An aspartate with three phenylalanines and a lysine nearby marked one end of the binding site on the target, a DUF5619 domain-containing protein from Thiothrix. The binder was a 93-residue helical minibinder. All structures and binding changes described here were predicted by computer, and none was measured experimentally.

Target sequence: MKETNPLPSEFVCKLRSEPDYSGITIIEIEQETPIQDFNAAKQLADNKAEALLESAMLLAFHDGDKGFDSPQHGDECHAGSPIPAYIDYALSHGATLKIDIDKGRFIFFYLAV

Starting binder sequence: QLSEDEKERLKFYIQILINLIRMFIYMQGESSPKLNELIEEVKNAKSKEDLMKPMEKFLAILQERLEEDEDDENIRRIMRQARRLLYRIRYRR

Predicted complex (target, then binder):
């Protein structure tokens, strides 16, 4: 018997399957006042990445304000994957650090170089 | 002549450089024919040597941008990352 089953929703799609973050440091930053915009978030993430990795290279990012991911999924789209393309790219290319600002509003993946 | 490791490293350098150029385009809010052409040149690289000219072109563009606004910390960090990548490409890391 089914009455009000939760259906797969657009929000569950981001959280339905868990990428394999083994070996990845995850930093979650949430400020009482939401960070102003993507440029401010990137500066904060870069500062954290430099402090943790000494020499960091940005691999991928998500800008939740504009609905934009980099890399774009046109280059190496993983068709059928429930994991967003920018995450798959970062993990497959050796990311060691994920910085999540304001509960997924801005996400940055870095590699130590 | 390229080993499998060298081929994978080249693909990685290509994608990182493309990501830096796209970040620059994203931060300034617009692209240009010069920047689009640069991305295509990087995509078509077959060796680390093929990356040297587009890298130098990108660094020159970044330098010109910083001369307009020396205090743009986001562009300064892109420049720093581009120089680190150049060093790794030139010296095998």
């Amino acid at each position: 018997m089914k009455e009000t089953n939760p259906l797969p929703s657009e929000f569950v799609c981001k959280l339905r399957s868990e990428p394999d973050y083994s070996g990845i440091t995850i930093i979650e930053i949430e400020q009482e006042t939401p960070i102003q915009d993507f440029n401010a978030a990137k500066q904060l993430a870069d500062n954290k990445a430099e402090a943790l990795l000494e020499s960091a290279m940005l691999l991928a990012f998500h800008d939740g304000d504009k609905g934009f991911d980099s890399p774009q999924h046109g280059d190496e789209c993983h068709a059928g994957s429930p994991i967003p393309a920018y995450i798959d790219y970062a993990l497959s290319h050796g990311a060691t650090l994920k910085i999540d600002i304001d509960k997924g509003r801005f996400i940055f993946f870095y590699l130590a170089v | 002549q390229l080993s499998e490791d060298e081929k994978e490293r080249l693909k990685f350098y290509i994608q990182i450089l493309i990501n830096l150029i796209r970040m620059f385009i994203y931060m300034q809010g617009e692209s240009s024919p010069k920047l689009n052409e640069l991305i295509e040149e990087v995509k078509n690289a077959k060796s680390k040597e093929d990356l040297m000219k587009p890298m130098e072109k990108f660094l020159a563009i970044l330098q010109e941008r910083l001369e307009e606004d020396e205090d743009d910390e986001n562009i300064r960090r892109i420049m720093r990352q581009a120089r680190r990548l150049l060093y790794r490409i030139r010296y095998r890391r």

In the starting model, binder helix 1 lay across the target's strands and flanking helices. Its Y26 hydrogen-bonded to that aspartate, D63, and packed against target F38, F61, K66 and F68, while F12, I16, M23 and M27 made further nonpolar contacts. Binder helix 4 met a more polar stretch of the target, from Q43 to E50, and reached V113. Each design was made by mutating the incumbent, the best binder so far, and was compared with it.

The first design carried Y26D and ranked far worse in the predictions, with no reliable placement on the target. Aspartate lacks the ring that had packed among the target's phenylalanines, and it would bring a negative charge near target D63. Either effect could explain the loss.

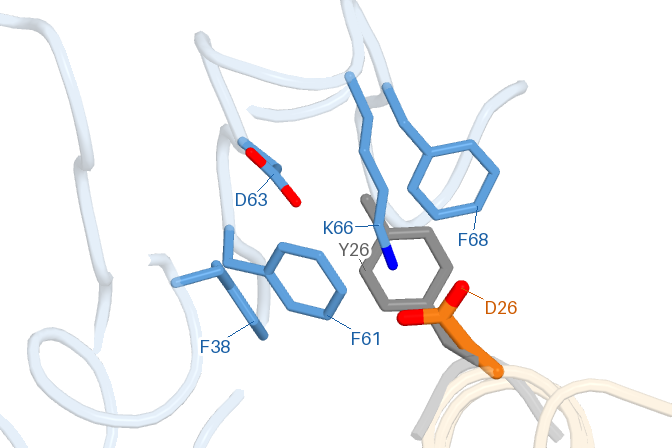
Y26D beside target F38, F61, D63, K66 and F68, with the old side chain in gray, the new one in orange and target residues in blue. Only one of the repeated predictions is pictured each time, with dashes for its possible hydrogen bonds; the description keeps to bonds found in a majority of the models.

Q15T, N19Q, Y26M and I78T together weakened the modelled interaction and left the pose uncertain. Binder Q15 had rested on target Y89, N19 had hydrogen-bonded to the backbone of target L59, and I78 had only grazed target K42. Methionine at 26 is hydrophobic but offers neither a ring nor a hydroxyl, although its share of the loss could not be separated.

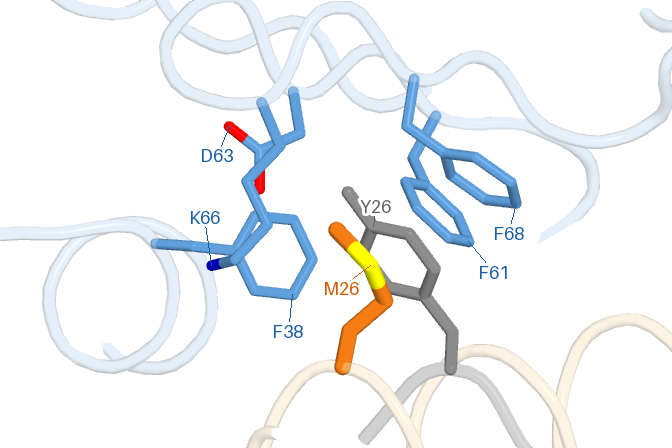
Y26M with target F38, F61, D63, K66 and F68.

A design combining F12I, N19G and Y26I underperformed by a wide margin in silico, and its binding mode was unresolved. It removed the aromatic rings that had met target L59, H93 and L111 at one end of helix 1 and the phenylalanine cluster at the other. Glycine also eliminated the amide at 19 and may have destabilized the helix.

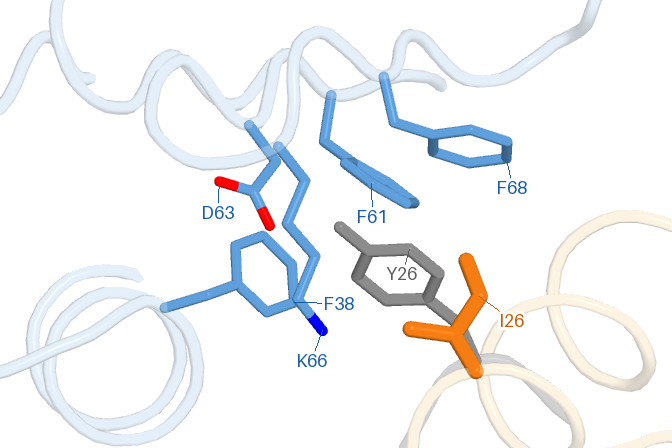
Y26I, overlaid on the earlier pose, with target F38, F61, D63, K66 and F68.

The combination of I16M, E73K and N74D was predicted to be neutral. Binder M16 covered target M57 and L59 as isoleucine had, consistent with one hydrophobic side chain standing in for another. In helix 4, K73 and D74 brushed target Q43 more lightly than their predecessors, suggesting that this edge tolerated some change in charge.

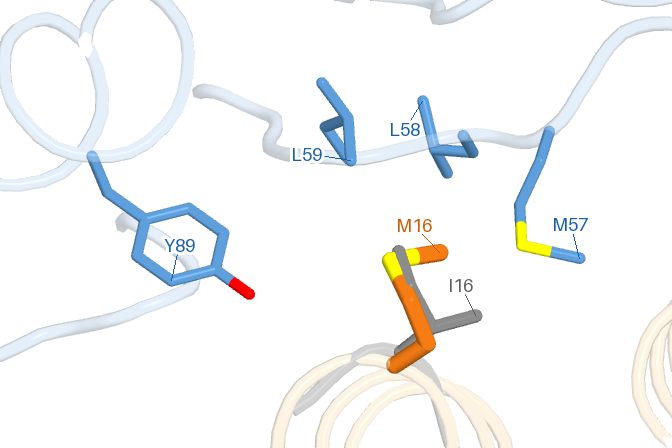
I16M near target M57, L58, L59 and Y89.

F12L alone left the ranking essentially unchanged. Phenylalanine had packed against target L59, H93 and L111, whereas leucine only skimmed L111. The ring's extra contacts apparently contributed little.

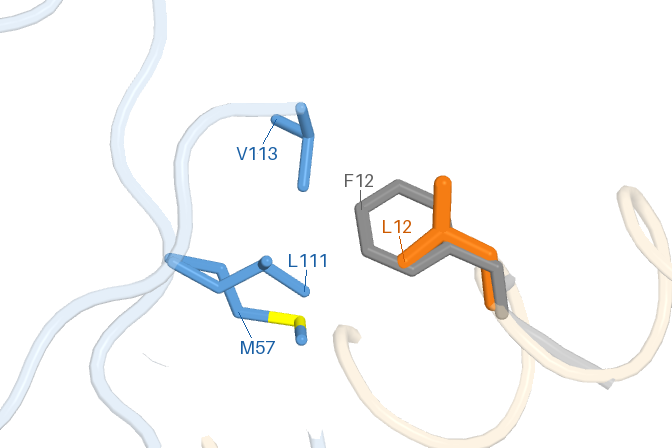
F12L, with the old binder overlaid on the new pose, near target M57, L111 and V113.

With N19S, R77L and R84D, the modelled interaction became much weaker and no dependable pose emerged. Binder R77 had lain against target D46 and hydrogen-bonded to N47, and R84 had formed a salt bridge with target E50. The mutations presented this acidic surface with a hydrocarbon and a like charge, while serine may have been too short to reach the target's L59 backbone.

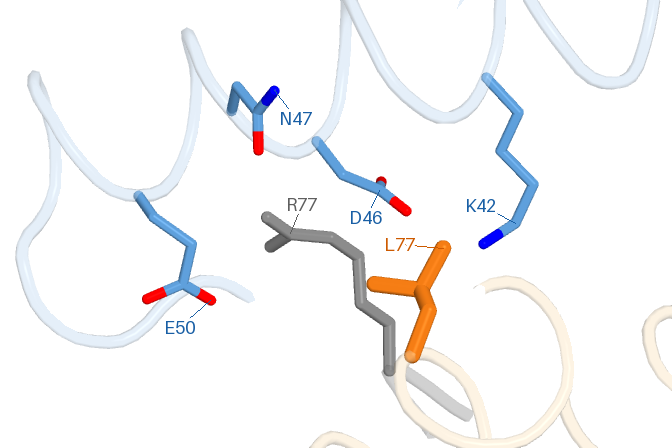
R77L, overlaid on the earlier pose, with target K42, D46, N47 and E50.

Y26K, R77P and R88T were jointly predicted to be strongly deleterious, and the binder could not be placed with confidence. Lysine might pair with target D63 but cannot reproduce a ring's packing, and proline probably distorted helix 4. Threonine replaced an arginine that had packed on target V113 and bonded to its backbone.

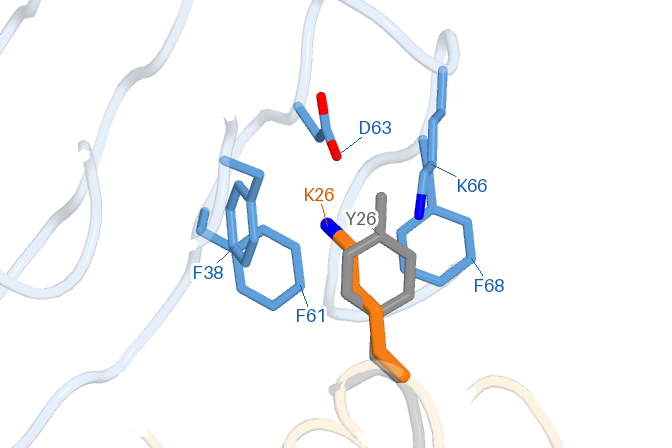
Y26K, overlaid on the earlier pose, with target F38, F61, D63, K66 and F68.

The next design, with N19M, N74Y, R77Y and R88V, ranked far worse and had no trustworthy docking. Methionine could not replace the hydrogen bond from binder N19 to the target's L59 backbone, and valine was a much shorter partner for target V113. The bulky tyrosines may also have fitted poorly against target Q43 and D46.

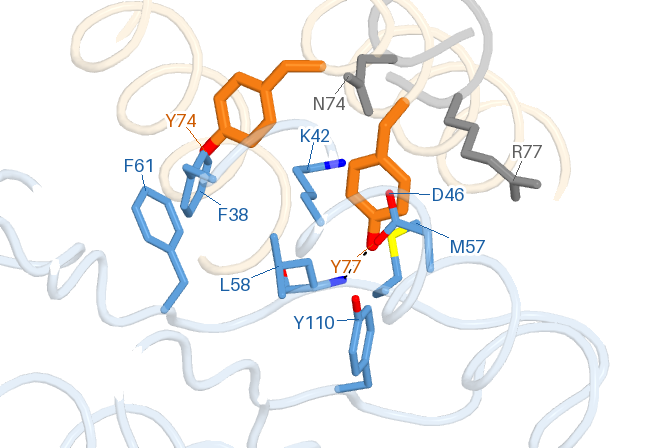
R77Y and N74Y with target F38, K42, D46, M57, L58, F61 and Y110.

Introducing N19V, Y26N and R77A greatly weakened the modelled interaction, leaving its geometry in doubt. Valine and alanine removed the side-chain groups that had bonded to the target's L59 backbone and to N47. Asparagine at 26 remained polar but was probably too small to span the target's phenylalanines and reach D63.

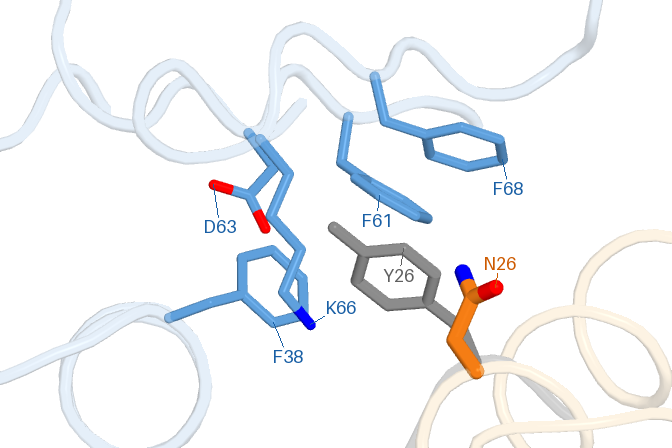
Y26N, overlaid on the earlier pose, with target F38, F61, D63, K66 and F68.

R22K, Y26P and K43W together underperformed severely in silico, with no settled pose. Neither binder R22 nor K43, in helix 2, had touched the target consistently. Y26P was therefore the likeliest cause, since it removed the tyrosine's contacts and put a proline in helix 1, but it was not tested alone.

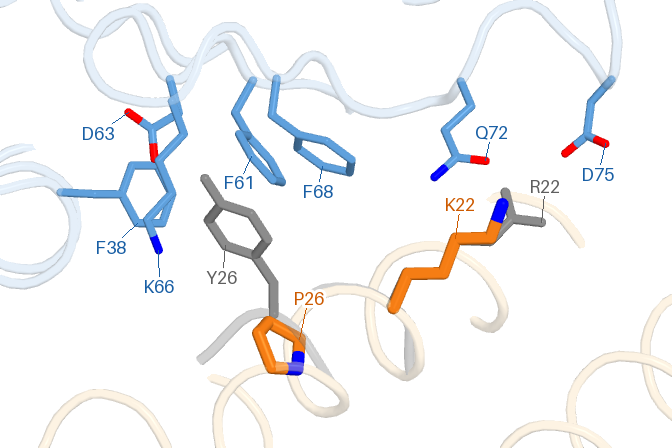
Y26P and R22K, overlaid on the earlier pose, with target F38, F61, D63, K66, F68, Q72 and D75.

The single mutation R84K strengthened the modelled interaction, and this design became the incumbent. The arginine's salt bridge to target E50 disappeared, and lysine only grazed target S55. Elsewhere, binder R77 gained a salt bridge to target D46 and binder N19 a hydrogen bond to target Y89. The benefit may thus have come from a resettling of the interface that kept a positive charge near the acidic surface.

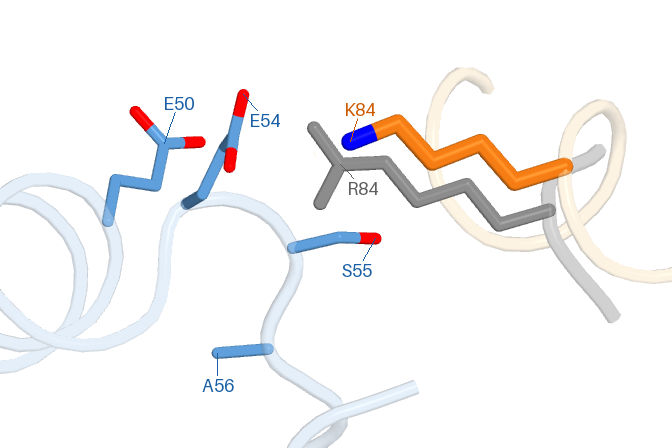
R84K near target E50, E54, S55 and A56.

On that background, L20K, E73D, N74L and R88F ranked far worse and yielded no credible pose. Binder L20 had made no lasting target contact, so a lysine there may have disturbed the binder's own packing. Binder E73 had lightly touched target Q43, and N74 the polar run from N39 to D46, an unlikely setting for leucine. Phenylalanine replaced the arginine against target V113.

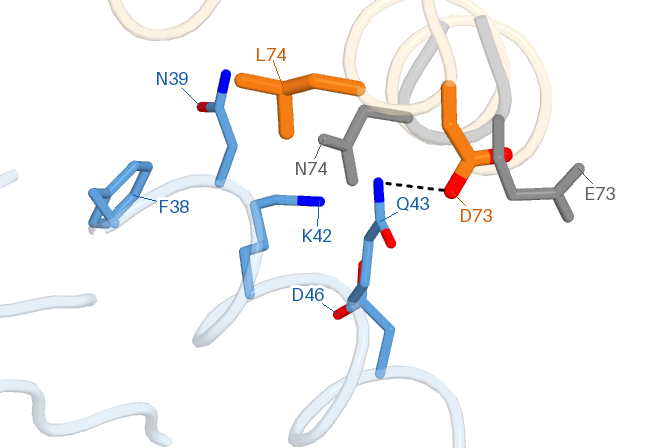
N74L and E73D with target F38, N39, K42, Q43 and D46.

Q81N by itself was predicted to be deleterious. In helix 4, the glutamine had hydrogen-bonded to the backbone of target A56 and packed against M57. Asparagine, one methylene shorter, made only glancing contact with both, and a new salt bridge from binder R77 to target E50 evidently did not compensate.

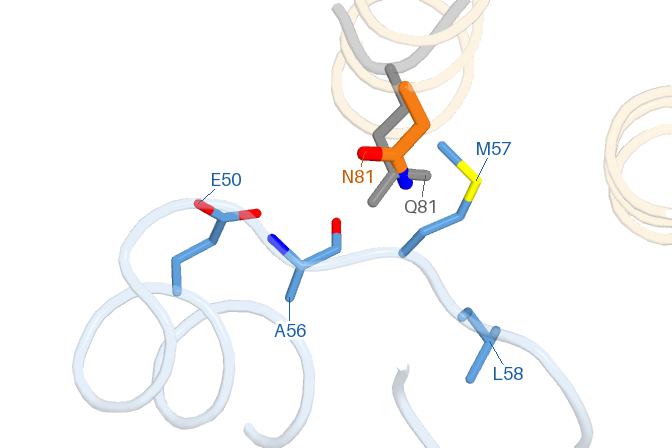
Q81N near target E50, A56, M57 and L58.

A design with Q15E, N19Q, E30D and Q81N far outperformed the incumbent in silico and replaced it. Binder N19 had bonded to target Y89. The longer Q19 hydrogen-bonded to the target's L59 backbone and to S70, and packed against P71 and Y89. Binder E15 kept a hydrogen bond to target H93 and added a backbone-mediated one with Y89. D30, in a loop, stayed clear of the target, while N81 lay on target M57 without the bond to A56.

Nearby contacts also shifted, with binder F12 moving from target L111 to H93 and binder N74 bonding to target N39. The richer polar network around positions 15 and 19 plausibly drove the gain, but neither mutation was isolated. Both N19Q and Q81N had appeared in weaker designs, so context mattered.

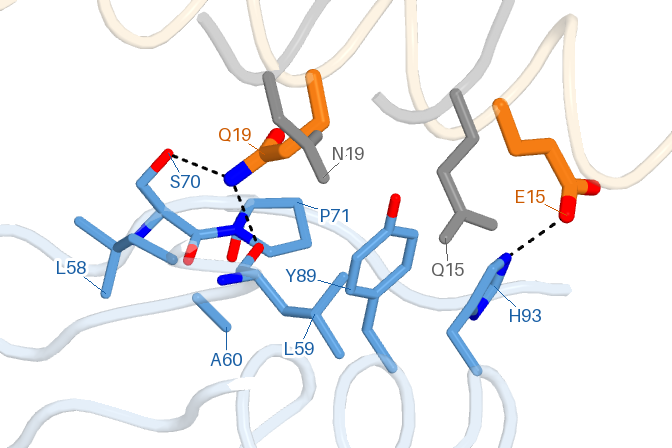
N19Q and Q15E with target L58, L59, A60, S70, P71, Y89 and H93.

R88F alone made the modelled interaction much weaker. Phenylalanine packed against target V113 just as arginine had, so the local contacts did not explain the result. Farther away, binder N74 lost hydrogen bonds to target N39 and K42, and Q19 came off target Y89. Although F12, I16 and M23 gained packing, the ring may have shifted the binder unfavorably.

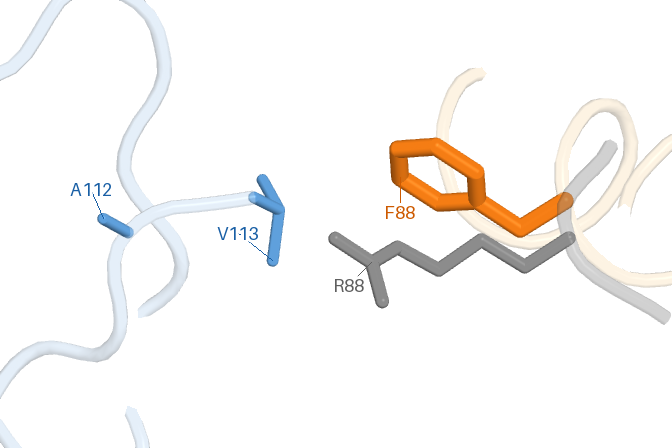
R88F beside target A112 and V113.

L17A, R77S and R88L were together predicted to be beneficial and gave a new incumbent. Binder R77 had formed salt bridges with target D46 and E50 and a hydrogen bond to N47, whereas serine simply hydrogen-bonded to D46. L88 scarcely reached target V113, and position 17 remained off the interface. Binder F12 gained packing on target L59 and L111, E15 traded its contacts with target H93 for a hydrogen bond to Y89, and Q19 lost its bond to target S70. Smaller side chains may have let the helices seat better, but the contacts offered no clear explanation.

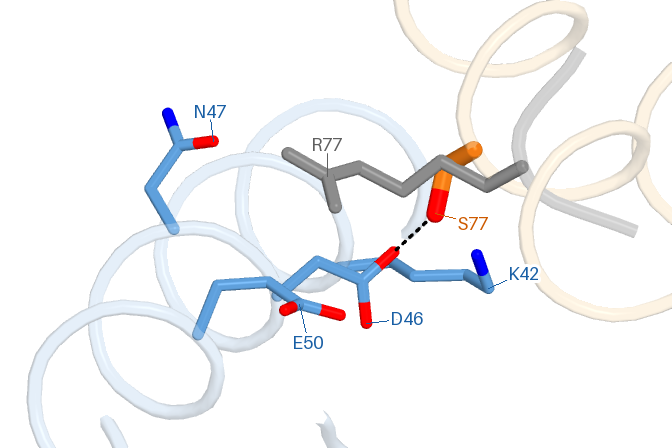
R77S with target K42, D46, N47 and E50.

The set K11L, E15Q, N81A and K84F ranked far worse in the predictions. L11 abandoned the salt bridge from binder K11 to target E76, and Q15 kept the packing on target Y89 but not the hydrogen bond. A81 retained little of the contact with target M57. In the incumbent, K84 had paired with target E50, rested on S55 and bonded to the A56 backbone, whereas F84 packed against target M57 and V113. The new hydrophobic contacts apparently could not offset the lost polar ones.

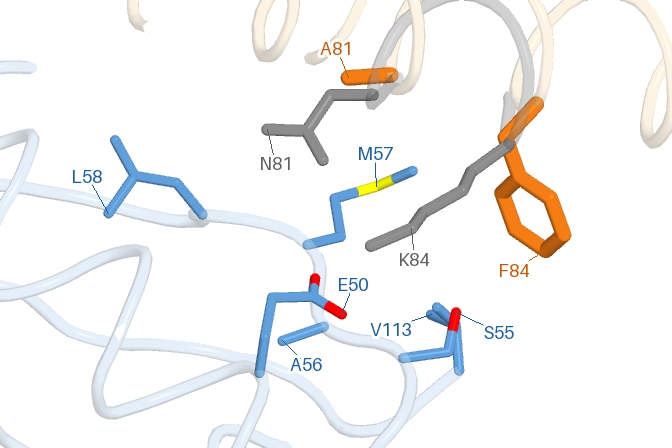
K84F and N81A with target E50, S55, A56, M57, L58 and V113.

The best design overall carried Q15E, L17A, N19Q, E30D, R77S, Q81N, R84K and R88L. It had a confidently modelled interface and far outperformed the starting binder in silico.

Final binder sequence: QLSEDEKERLKFYIEIAIQLIRMFIYMQGDSSPKLNELIEEVKNAKSKEDLMKPMEKFLAILQERLEEDEDDENIRSIMRNARKLLYLIRYRR

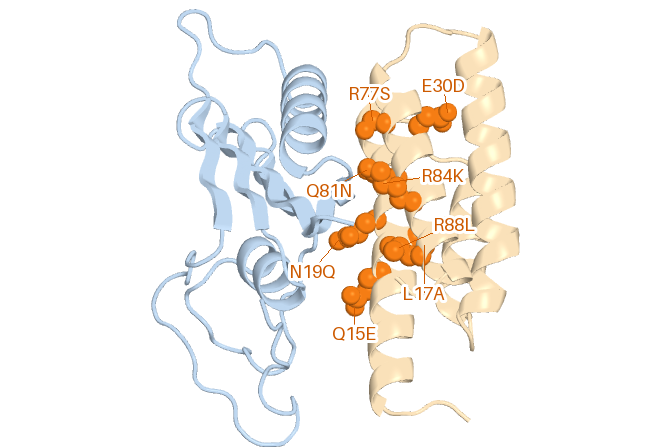
The final complex, with the target in pale blue, the binder in pale orange and side chains that differ from the start as orange spheres.

For this target, the predictions favored a tyrosine at binder position 26, packed among target F38, F61 and F68 and bonded to D63. Every design that replaced it ranked worse, though only Y26D was tested alone. Hydrophobic M23 and M27 lay on the same patch, and nonpolar residues at 12 and 16 covered target M57, L59 and L111, with some freedom in their identity. The favored polar contacts from helix 1 were glutamine at 19 to the target's L59 backbone, glutamate at 15 to target Y89 and lysine at 11 to target E76.

Along helix 4, the predictions favored lysine at 84 near target E50, a hydrogen-bond donor at 77 facing target D46 (serine sufficed) and an amide at 81 over target M57. Phenylalanine at 88 was disfavored even on its own. On the weaker evidence of combined mutations, the predictions also argued against prolines in the contact helices, an acid at 84, and nonpolar residues at 19, 77 or 84.